User: The target is a cell surface protein from Vibrionaceae: MFKYLFLITSFLLLGCQNNLGTEGLEYAKNPDGSYDKTIIVNYVGKEKNVIIPDYVTEIGYGAFRDYELTSVSIPNSVTEIGDYAFVYNQLTSVTIPDSVTKIGVWAFAVNQLTSVTIPDSLTKIEEGAFRGNELTSVTIPDSVTEIGEGAFYSNQLTSVTIPNSVTEIGDYAFRGNELTSVTIPDSVTKIRGWAFSGNKLTSVSIPNSVTEIGDGAFNDSVKIERR

The starting nanobody, numbered sequentially along its chain, is: QVQLVESGGGLAKPGGSLRLSCVATGTFRSGGPMGWYRQAPGKDRELVAEITRFGNTNYADSVKGRFTISRDDAKNAVYLQMSDLKSEDTAVYYCNIDADVEFGRGYRSRSYWGQGTRVTVSS

Folding the sequences together gives this model.
């Protein structure tokens, strides 16, 4: 009882707890062998609820890969989340700060996210960034011009809002979801292979601007209507 | 390395039933759709059925109401229960499973195909 109460009180009394972060964070090395604590490259701790210190600006390649994390606190100092940074965890939610300008390949792949707010500074949703989650809907920001390969592969999407900024929808981008309809904006020129396969579409209206529709982009049963 | 082993094909009479099984062997992580495709002589390979990791199914129009797909993620298996078989169901049936495999410190997605199991429906 007192041990846990003391720890809780200690957290509340220390106004800069985020400066220390969860034990077990490992940082990039400078050429001289010293550590660059602005860049996390690995995690060797045992906590499943990770707090990232507020001096961190980059979560590096695979930094929290496959650690069974249930939550992570990402401070507003972070501008980059690297490739595979949180792949294969158990995150049910995550707050991605507006300061984040890069979310890498497979960065949040294979978690349990039921929702996510994508920062409006991104110009591309990278390959597999949110693949293998439990998303039921997603709003793609107006800054995005490209939805990468498998970006939302194998989720539970019943709806998606694709903004008029998007010109390309990548291979497998929405494969294995629950979409019953989708609006393809007039800005889109390419819908690549298998992009909407494995959904519940019965028909789709494709603007004449689309000059490329890849193999299997829609199930064979889907009626394609050009407009 | 991942290998898919199909079984359960064979000879059936019209109106009969067969159950196809596909089991993946090797080390991998499955998180995508699983499915059955078929190829009749002289025709292109076509989707028969697929099932998402959440259990949602899609069927070719020609098999709706007659075939049922299911999966068992603990066994890395996908099944096709075929009922009310017709001569036009004669084909080689292939299972397809998407798997995540390690590649360096990261991952990549690979699509694996079985070698095929023959189904012949004849009087």
């Amino acid at each position: 009882m007192f041990k846990y109460l003391f720890l809780i009180t200690s957290f509340l009394l220390l106004g800069c707890q985020n400066n220390l972060g969860t034990e077990g964070l490992e940082y990039a090395k400078n050429p001289d062998g010293s550590y660059d604590k602005t860049i996390i490259v690995n995690y060797v701790g045992k906590e499943k609820n990770v707090i990232i210190p507020d001096y961190v600006t980059e979560i590096g390649y695979g930094a929290f890969r496959d650690y069974e994390l249930t939550s992570v606190s990402i401070p507003n100092s972070v501008t980059e989340i690297g490739d595979y940074a949180f792949v294969y965890n158990q995150l049910t939610s995550v707050t991605i700060p507006d300061s984040v300008t890069k979310i890498g390949v497979w960065a949040f792949a294979v978690n349990q996210l039921t929702s996510v707010t994508i920062p409006d500074s991104l110009t591309k949703i990278e390959e597999g960034a949110f693949r293998g989650n439990e998303l039921t809907s997603v709003t793609i920001p107006d800054s995005v011009t490209e939805i990468g390969e498998g970006a939302f592969y194998s989720n539970q999407l019943t709806s998606v809002t694709i903004p008029n900024s998007v010109t390309e929808i990548g291979d497998y981008a929405f494969r294995g979801n629950e979409l019953t309809s989708v609006t393809i904006p007039d800005s889109v020129t390419k819908i690549r292979g298998w992009a909407f396969s494995g959904n519940k579409l019965t028909s789709v209206s494709i603007p004449n601007s689309v000059t490329e529709i890849g193999d299997g982009a829609f199930n064979d049963s889907v009626k394609i209507e050009r407009r | 390395q991942v290998q898919l082993v199909e079984s359960g094909g064979g000879l059936a009479k019209p109106g009969g039933s067969l159950r196809l099984s596909c089991v993946a062997t090797g080390t991998f992580r499955s998180g995508g759709p699983m499915g059955w495709y078929r190829q009749a002589p002289g025709k292109d390979r076509e989707l028969v059925a697929e099932i998402t990791r959440f259990g949602n199914t899609n069927y070719a129009d020609s098999v709706k109401g007659r075939f049922t797909i299911s999966r068992d993620d603990a066994k890395n298996a996908v099944y096709l229960q075929m009922s009310d078989l017709k001569s036009e169901d004669t084909a080689v049936y292939y299972c397809n499973i998407d798997a995540d495999v390690e590649f360096g410190r990261g991952y990549r997605s690979r699509s694996y195909w079985g070698q095929g199991t023959r189904v012949t429906v004849s009087s």

All structures and binding outcomes here are computed predictions rather than measurements.

The binder's R53, in CDR2, hydrogen-bonds to the target's S154 and the backbone of G132 and N133. Evaluate R53L: better binder, worse binder, or equivalent?

Model: A worse binder, by prediction, so the start remains the reference. L53 only grazes the target's S154, and the neighboring binder residue F54 shifts its contacts. Leucine's side chain cannot donate hydrogen bonds, which probably leaves this polar loop without a partner.

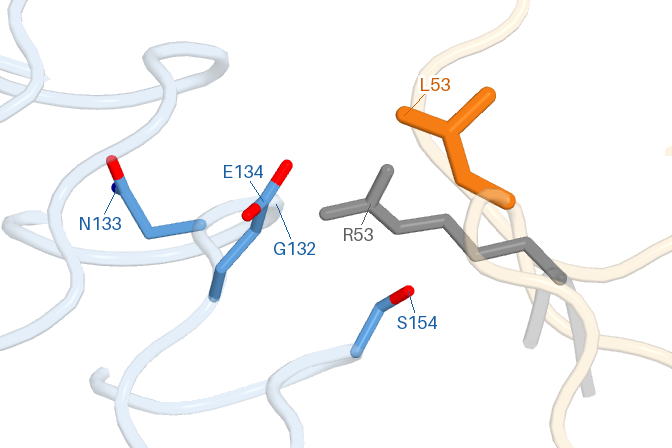
R53L beside the target's G132, N133 and S154, with the old side chain gray, the new one orange and target residues blue. Each close-up shows one of several predicted models, with close polar atoms joined by dashes; only those that persist from model to model count as bonds in the text.

User: The binder's R29, in CDR1, touches the target's Y88 and forms a salt bridge with D66. Its D98, in CDR3, bonds to the target's Y153 and R175. How does R29T+D98E look for binding?

Model: Promising: predicted binding improves, and this candidate becomes the reference. T29 keeps Y88 but loses D66, while E98 retains the hydrogen bond to Y153 and salt bridge to R175. The longer glutamate may reach them more comfortably, though this pair cannot assign credit.

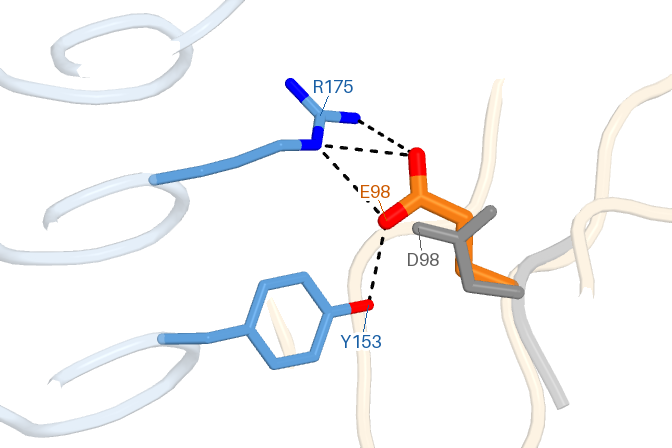
D98E with the target's Y153 and R175.

User: In CDR1, T29 rests against the target's Y88, and P33 against its Y153 and R175. Does T29R+P33F make the binder less effective?

Model: Yes, it is predicted to be less effective. R29 regains the target's D66, and F33 adds contact with G176 and a backbone hydrogen bond to Y153. These gains don't explain the decline; losing proline's restraint on the loop might.

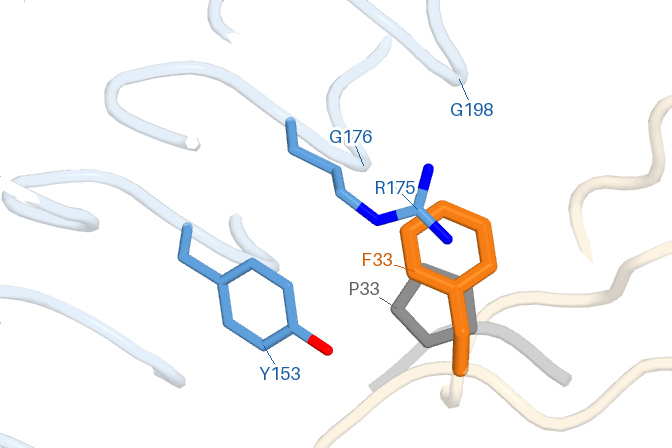
P33F among the target's Y153, R175 and G176.

User: In CDR2, F54 lies against the target's E134, N155 and Q156, while N58 hydrogen-bonds to its N219. Does F54W+N58F hurt binding?

Model: Yes, it hurts predicted binding badly. The candidate cannot be placed reliably, so its contacts are unknown. Either larger ring could crowd this polar surface.

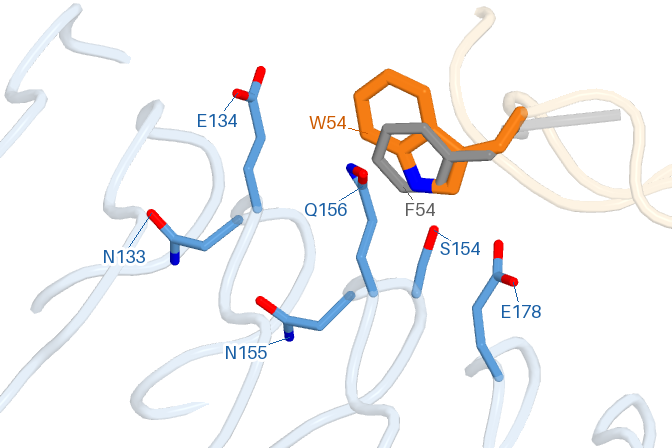
F54W overlaid on the reference pose, near the target's E134, N155 and Q156.

User: The binder's G31 backbone bonds to the target's S154, and its E98 to the target's Y153 and R175. With G31P+E98N, would binding get stronger?

Model: No, it is expected to weaken sharply, and no dependable binding arrangement emerges. Proline restricts the backbone and asparagine removes the charge facing R175; either could be responsible.

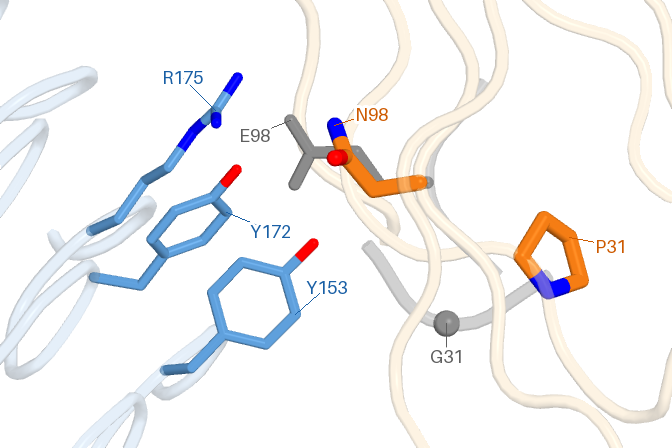
G31P+E98N with the target's Y153, Y172 and R175.

User: The binder's R53 engages the target's G132, N133 and S154, while its N56 bonds to the target's E178 and touches K200. Is R53A+N56Y better, worse, or equivalent?

Model: Far worse in the prediction, and the nanobody sits differently. A53 just brushes the target's E127, while Y56 bonds to its D83 and touches V105. Removing both polar side chains may unmoor CDR2.

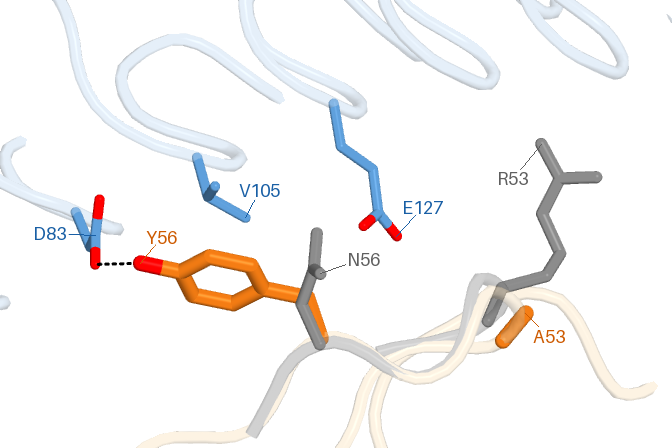
R53A+N56Y, with the reference overlaid on the candidate's pose, near the target's D83, V105 and E127.

User: In CDR3, R105 leans on the target's Y61 and bonds through its backbone to R65. How does R105T look?

Model: Poor; modelled binding deteriorates greatly. T105 keeps both partners and adds hydrogen bonding to Y61, so local contacts don't explain it. Farther away, the binder's T52 loses the target's G176, and R53 loses its bond to the S154 backbone, possibly reflecting a shift in seating.

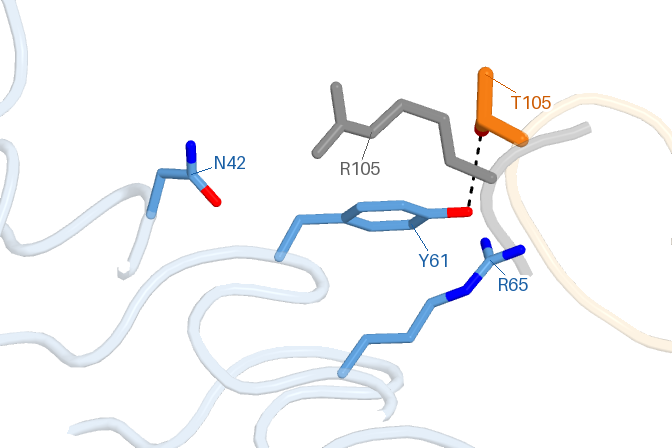
R105T beside the target's N42, Y61 and R65.

User: The binder's T29 touches the target's Y88, and its R53 holds the target's G132, N133 and S154. Does T29G+R53I render the binder less effective?

Model: Yes, much less effective by prediction, with no trustworthy placement. Isoleucine, like leucine, lacks arginine's hydrogen-bond donors, although glycine might also loosen CDR1.

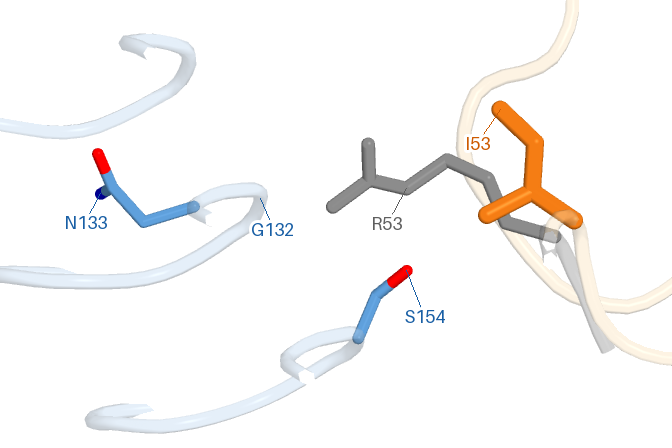
R53I overlaid on the reference pose, by the target's G132, N133 and S154.

User: Back at the binder's R105, against the target's Y61 and R65, does R105E hurt binding?

Model: Yes, computed binding suffers greatly. E105 keeps both partners, but the binder's P33 loses the target's R175 and R53 loses a bond to S154, while the binder's E50 gains one to G198. As with threonine, distant contacts change, suggesting that arginine helps position the binder.

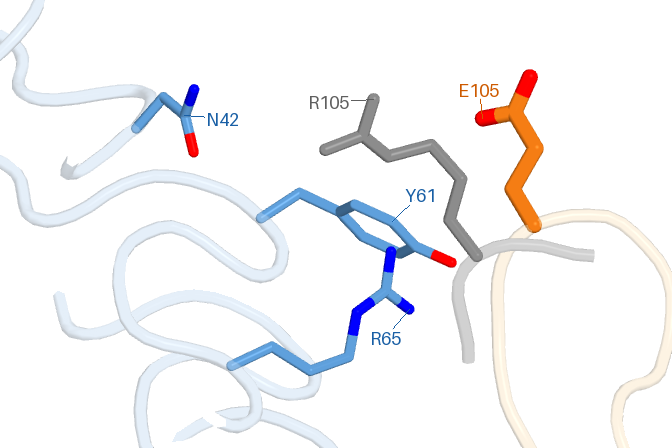
R105E beside the target's N42, Y61 and R65.

User: The binder's G31 bonds through its backbone to the target's S154, and its G106 only skims the target's Y61, R65 and Y84. Would G31A+G106D strengthen binding?

Model: Yes, binding is predicted to strengthen, making this candidate the reference. A31 has no consistent partner, whereas D106 hydrogen-bonds to Y61 and nestles against Y84. Aspartate plausibly suits these tyrosines, but replacing either glycine could also steady a loop.

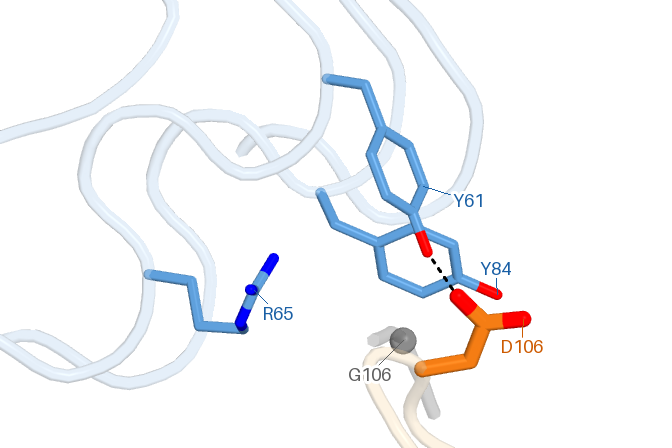
G106D among the target's Y61, R65 and Y84.

User: The binder's D106 meets the target's Y61 and Y84, and its Y107 sits among the target's R65, Y84, V87, Y88 and W106. Evaluate D106N+Y107F: better, worse, or equivalent?

Model: A worse binder, as modelled. N106 and F107 keep the same partners, and the binder's T29 even gains a hydrogen bond to Y88, so contacts offer little explanation. The lost charge or the lost hydroxyl may matter.

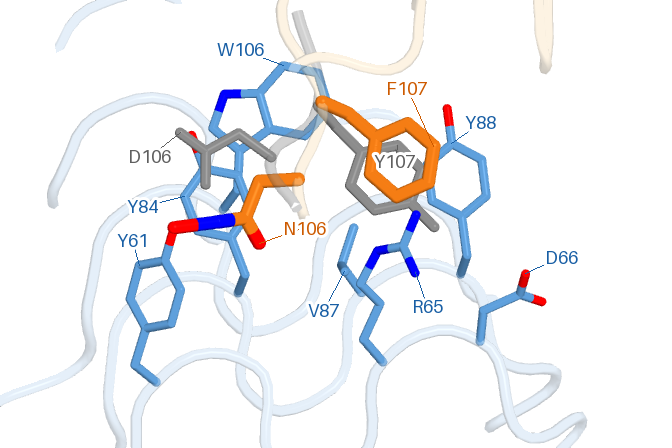
D106N+Y107F with the target's Y61, R65, Y84, Y88 and W106.

User: The binder's F54 covers the target's E134, N155 and Q156, and its D106 engages the target's Y61 and Y84. How does F54Y+D106G look?

Model: Poor; predicted binding falls steeply. Y54 adds a hydrogen bond to the target's N133 backbone, while the binder's R53 loses its bonds to N133 and S154. G106 makes only a backbone bond to Y61. The new hydroxyl may compete with R53, but removing aspartate could contribute too.

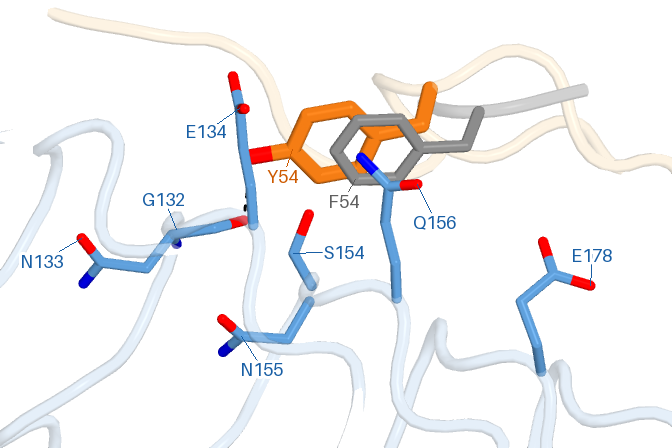
F54Y near the target's N133, E134, S154, N155 and Q156.

User: In CDR3, D100 forms a salt bridge with the target's R131 and touches W106, while Y107 occupies the target's patch around Y84, V87 and Y88. Is D100A+Y107R less effective at binding?

Model: Yes, far less effective in the prediction, which yields no reliable complex. Losing the salt bridge, or putting a positive charge into a largely aromatic patch beside the target's R65, could each account for it.

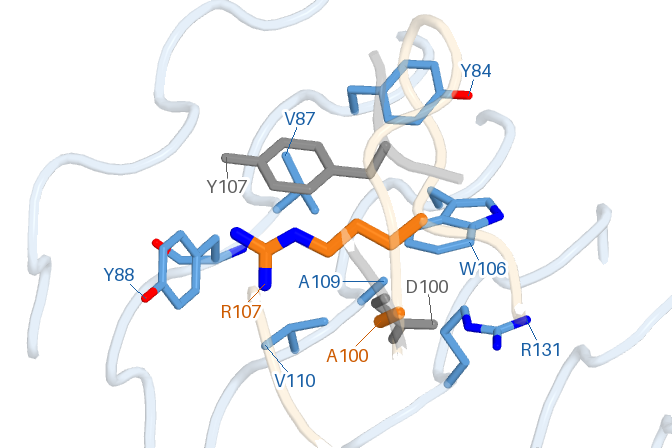
D100A+Y107R overlaid on the reference pose, with the target's Y84, Y88, W106 and R131.

User: The binder's T29 still touches the target's Y88. If it carried T29R alone, would binding get stronger?

Model: Yes, it is expected to get stronger, and this becomes the reference. R29 keeps Y88 and restores the salt bridge to the target's D66, the likely source of the gain. In hindsight, D98E probably drove the earlier improvement and P33F the earlier decline, although the backgrounds differ.

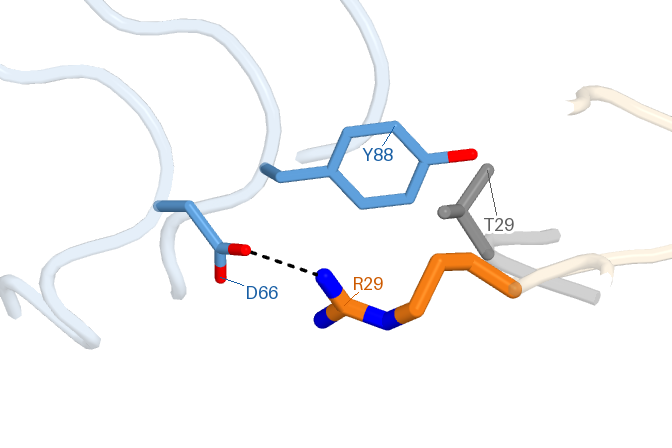
T29R with the target's D66 and Y88.

User: The binder's D100 now hydrogen-bonds to the target's Y88, touches W106 and pairs with R131. Does D100P hurt binding?

Model: Yes, it severely hurts predicted binding, and the binder's position becomes uncertain. Proline removes the charge facing R131, as alanine does, and may also distort CDR3.

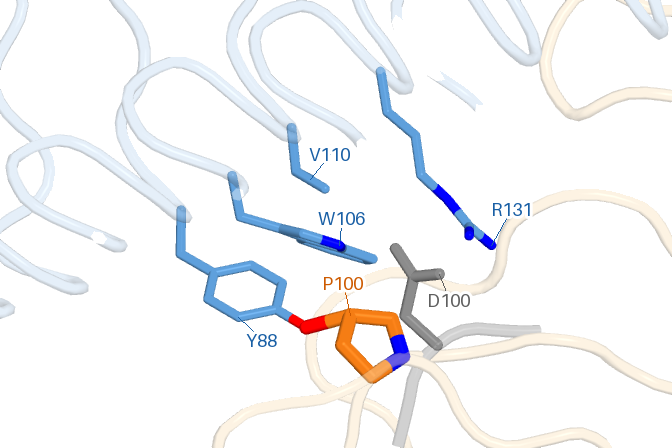
D100P among the target's Y88, W106, V110 and R131.

User: Which candidate is best overall?

Model: The one carrying G31A+D98E+G106D, with R29 restored. It is predicted to bind far better than the start, with a confidently modelled interface: QVQLVESGGGLAKPGGSLRLSCVATGTFRSAGPMGWYRQAPGKDRELVAEITRFGNTNYADSVKGRFTISRDDAKNAVYLQMSDLKSEDTAVYYCNIEADVEFGRDYRSRSYWGQGTRVTVSS

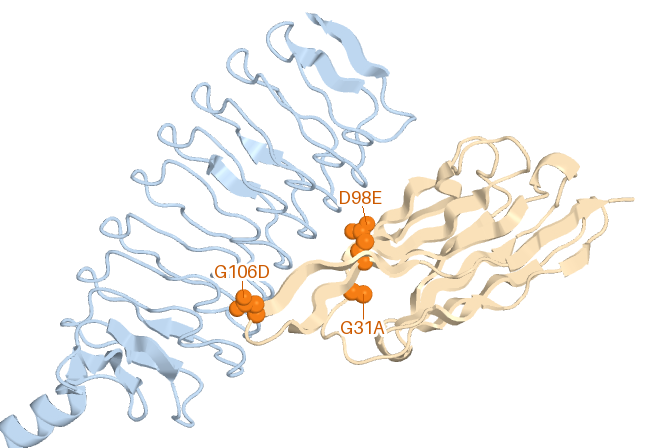
The whole final complex, with the target pale blue, the binder pale orange and the side chains of G31A+D98E+G106D as orange spheres.

User: What does this target want from a binder?

Model: The predictions favor complementary charges across its loops: the binder's R29 facing the target's D66, D100 facing R131, and E50 and E98 facing R175. In CDR2 they favor R53 donating hydrogen bonds to the target's G132, N133 and S154, with F54 alongside. In CDR3 they favor D106 beside the target's Y61 and Y84, Y107 in the aromatic patch, and arginine at 105, though its role is unclear.

Single swaps argue against leucine at binder position 53, threonine or glutamate at 105, and proline at 100. Paired swaps caution, less directly, against bulkier rings at 33, 54, 56 and 58, and against neutralizing the acids at 98 and 106. Added contacts alone do not ensure better predicted binding, especially when R53 gives up hydrogen bonds.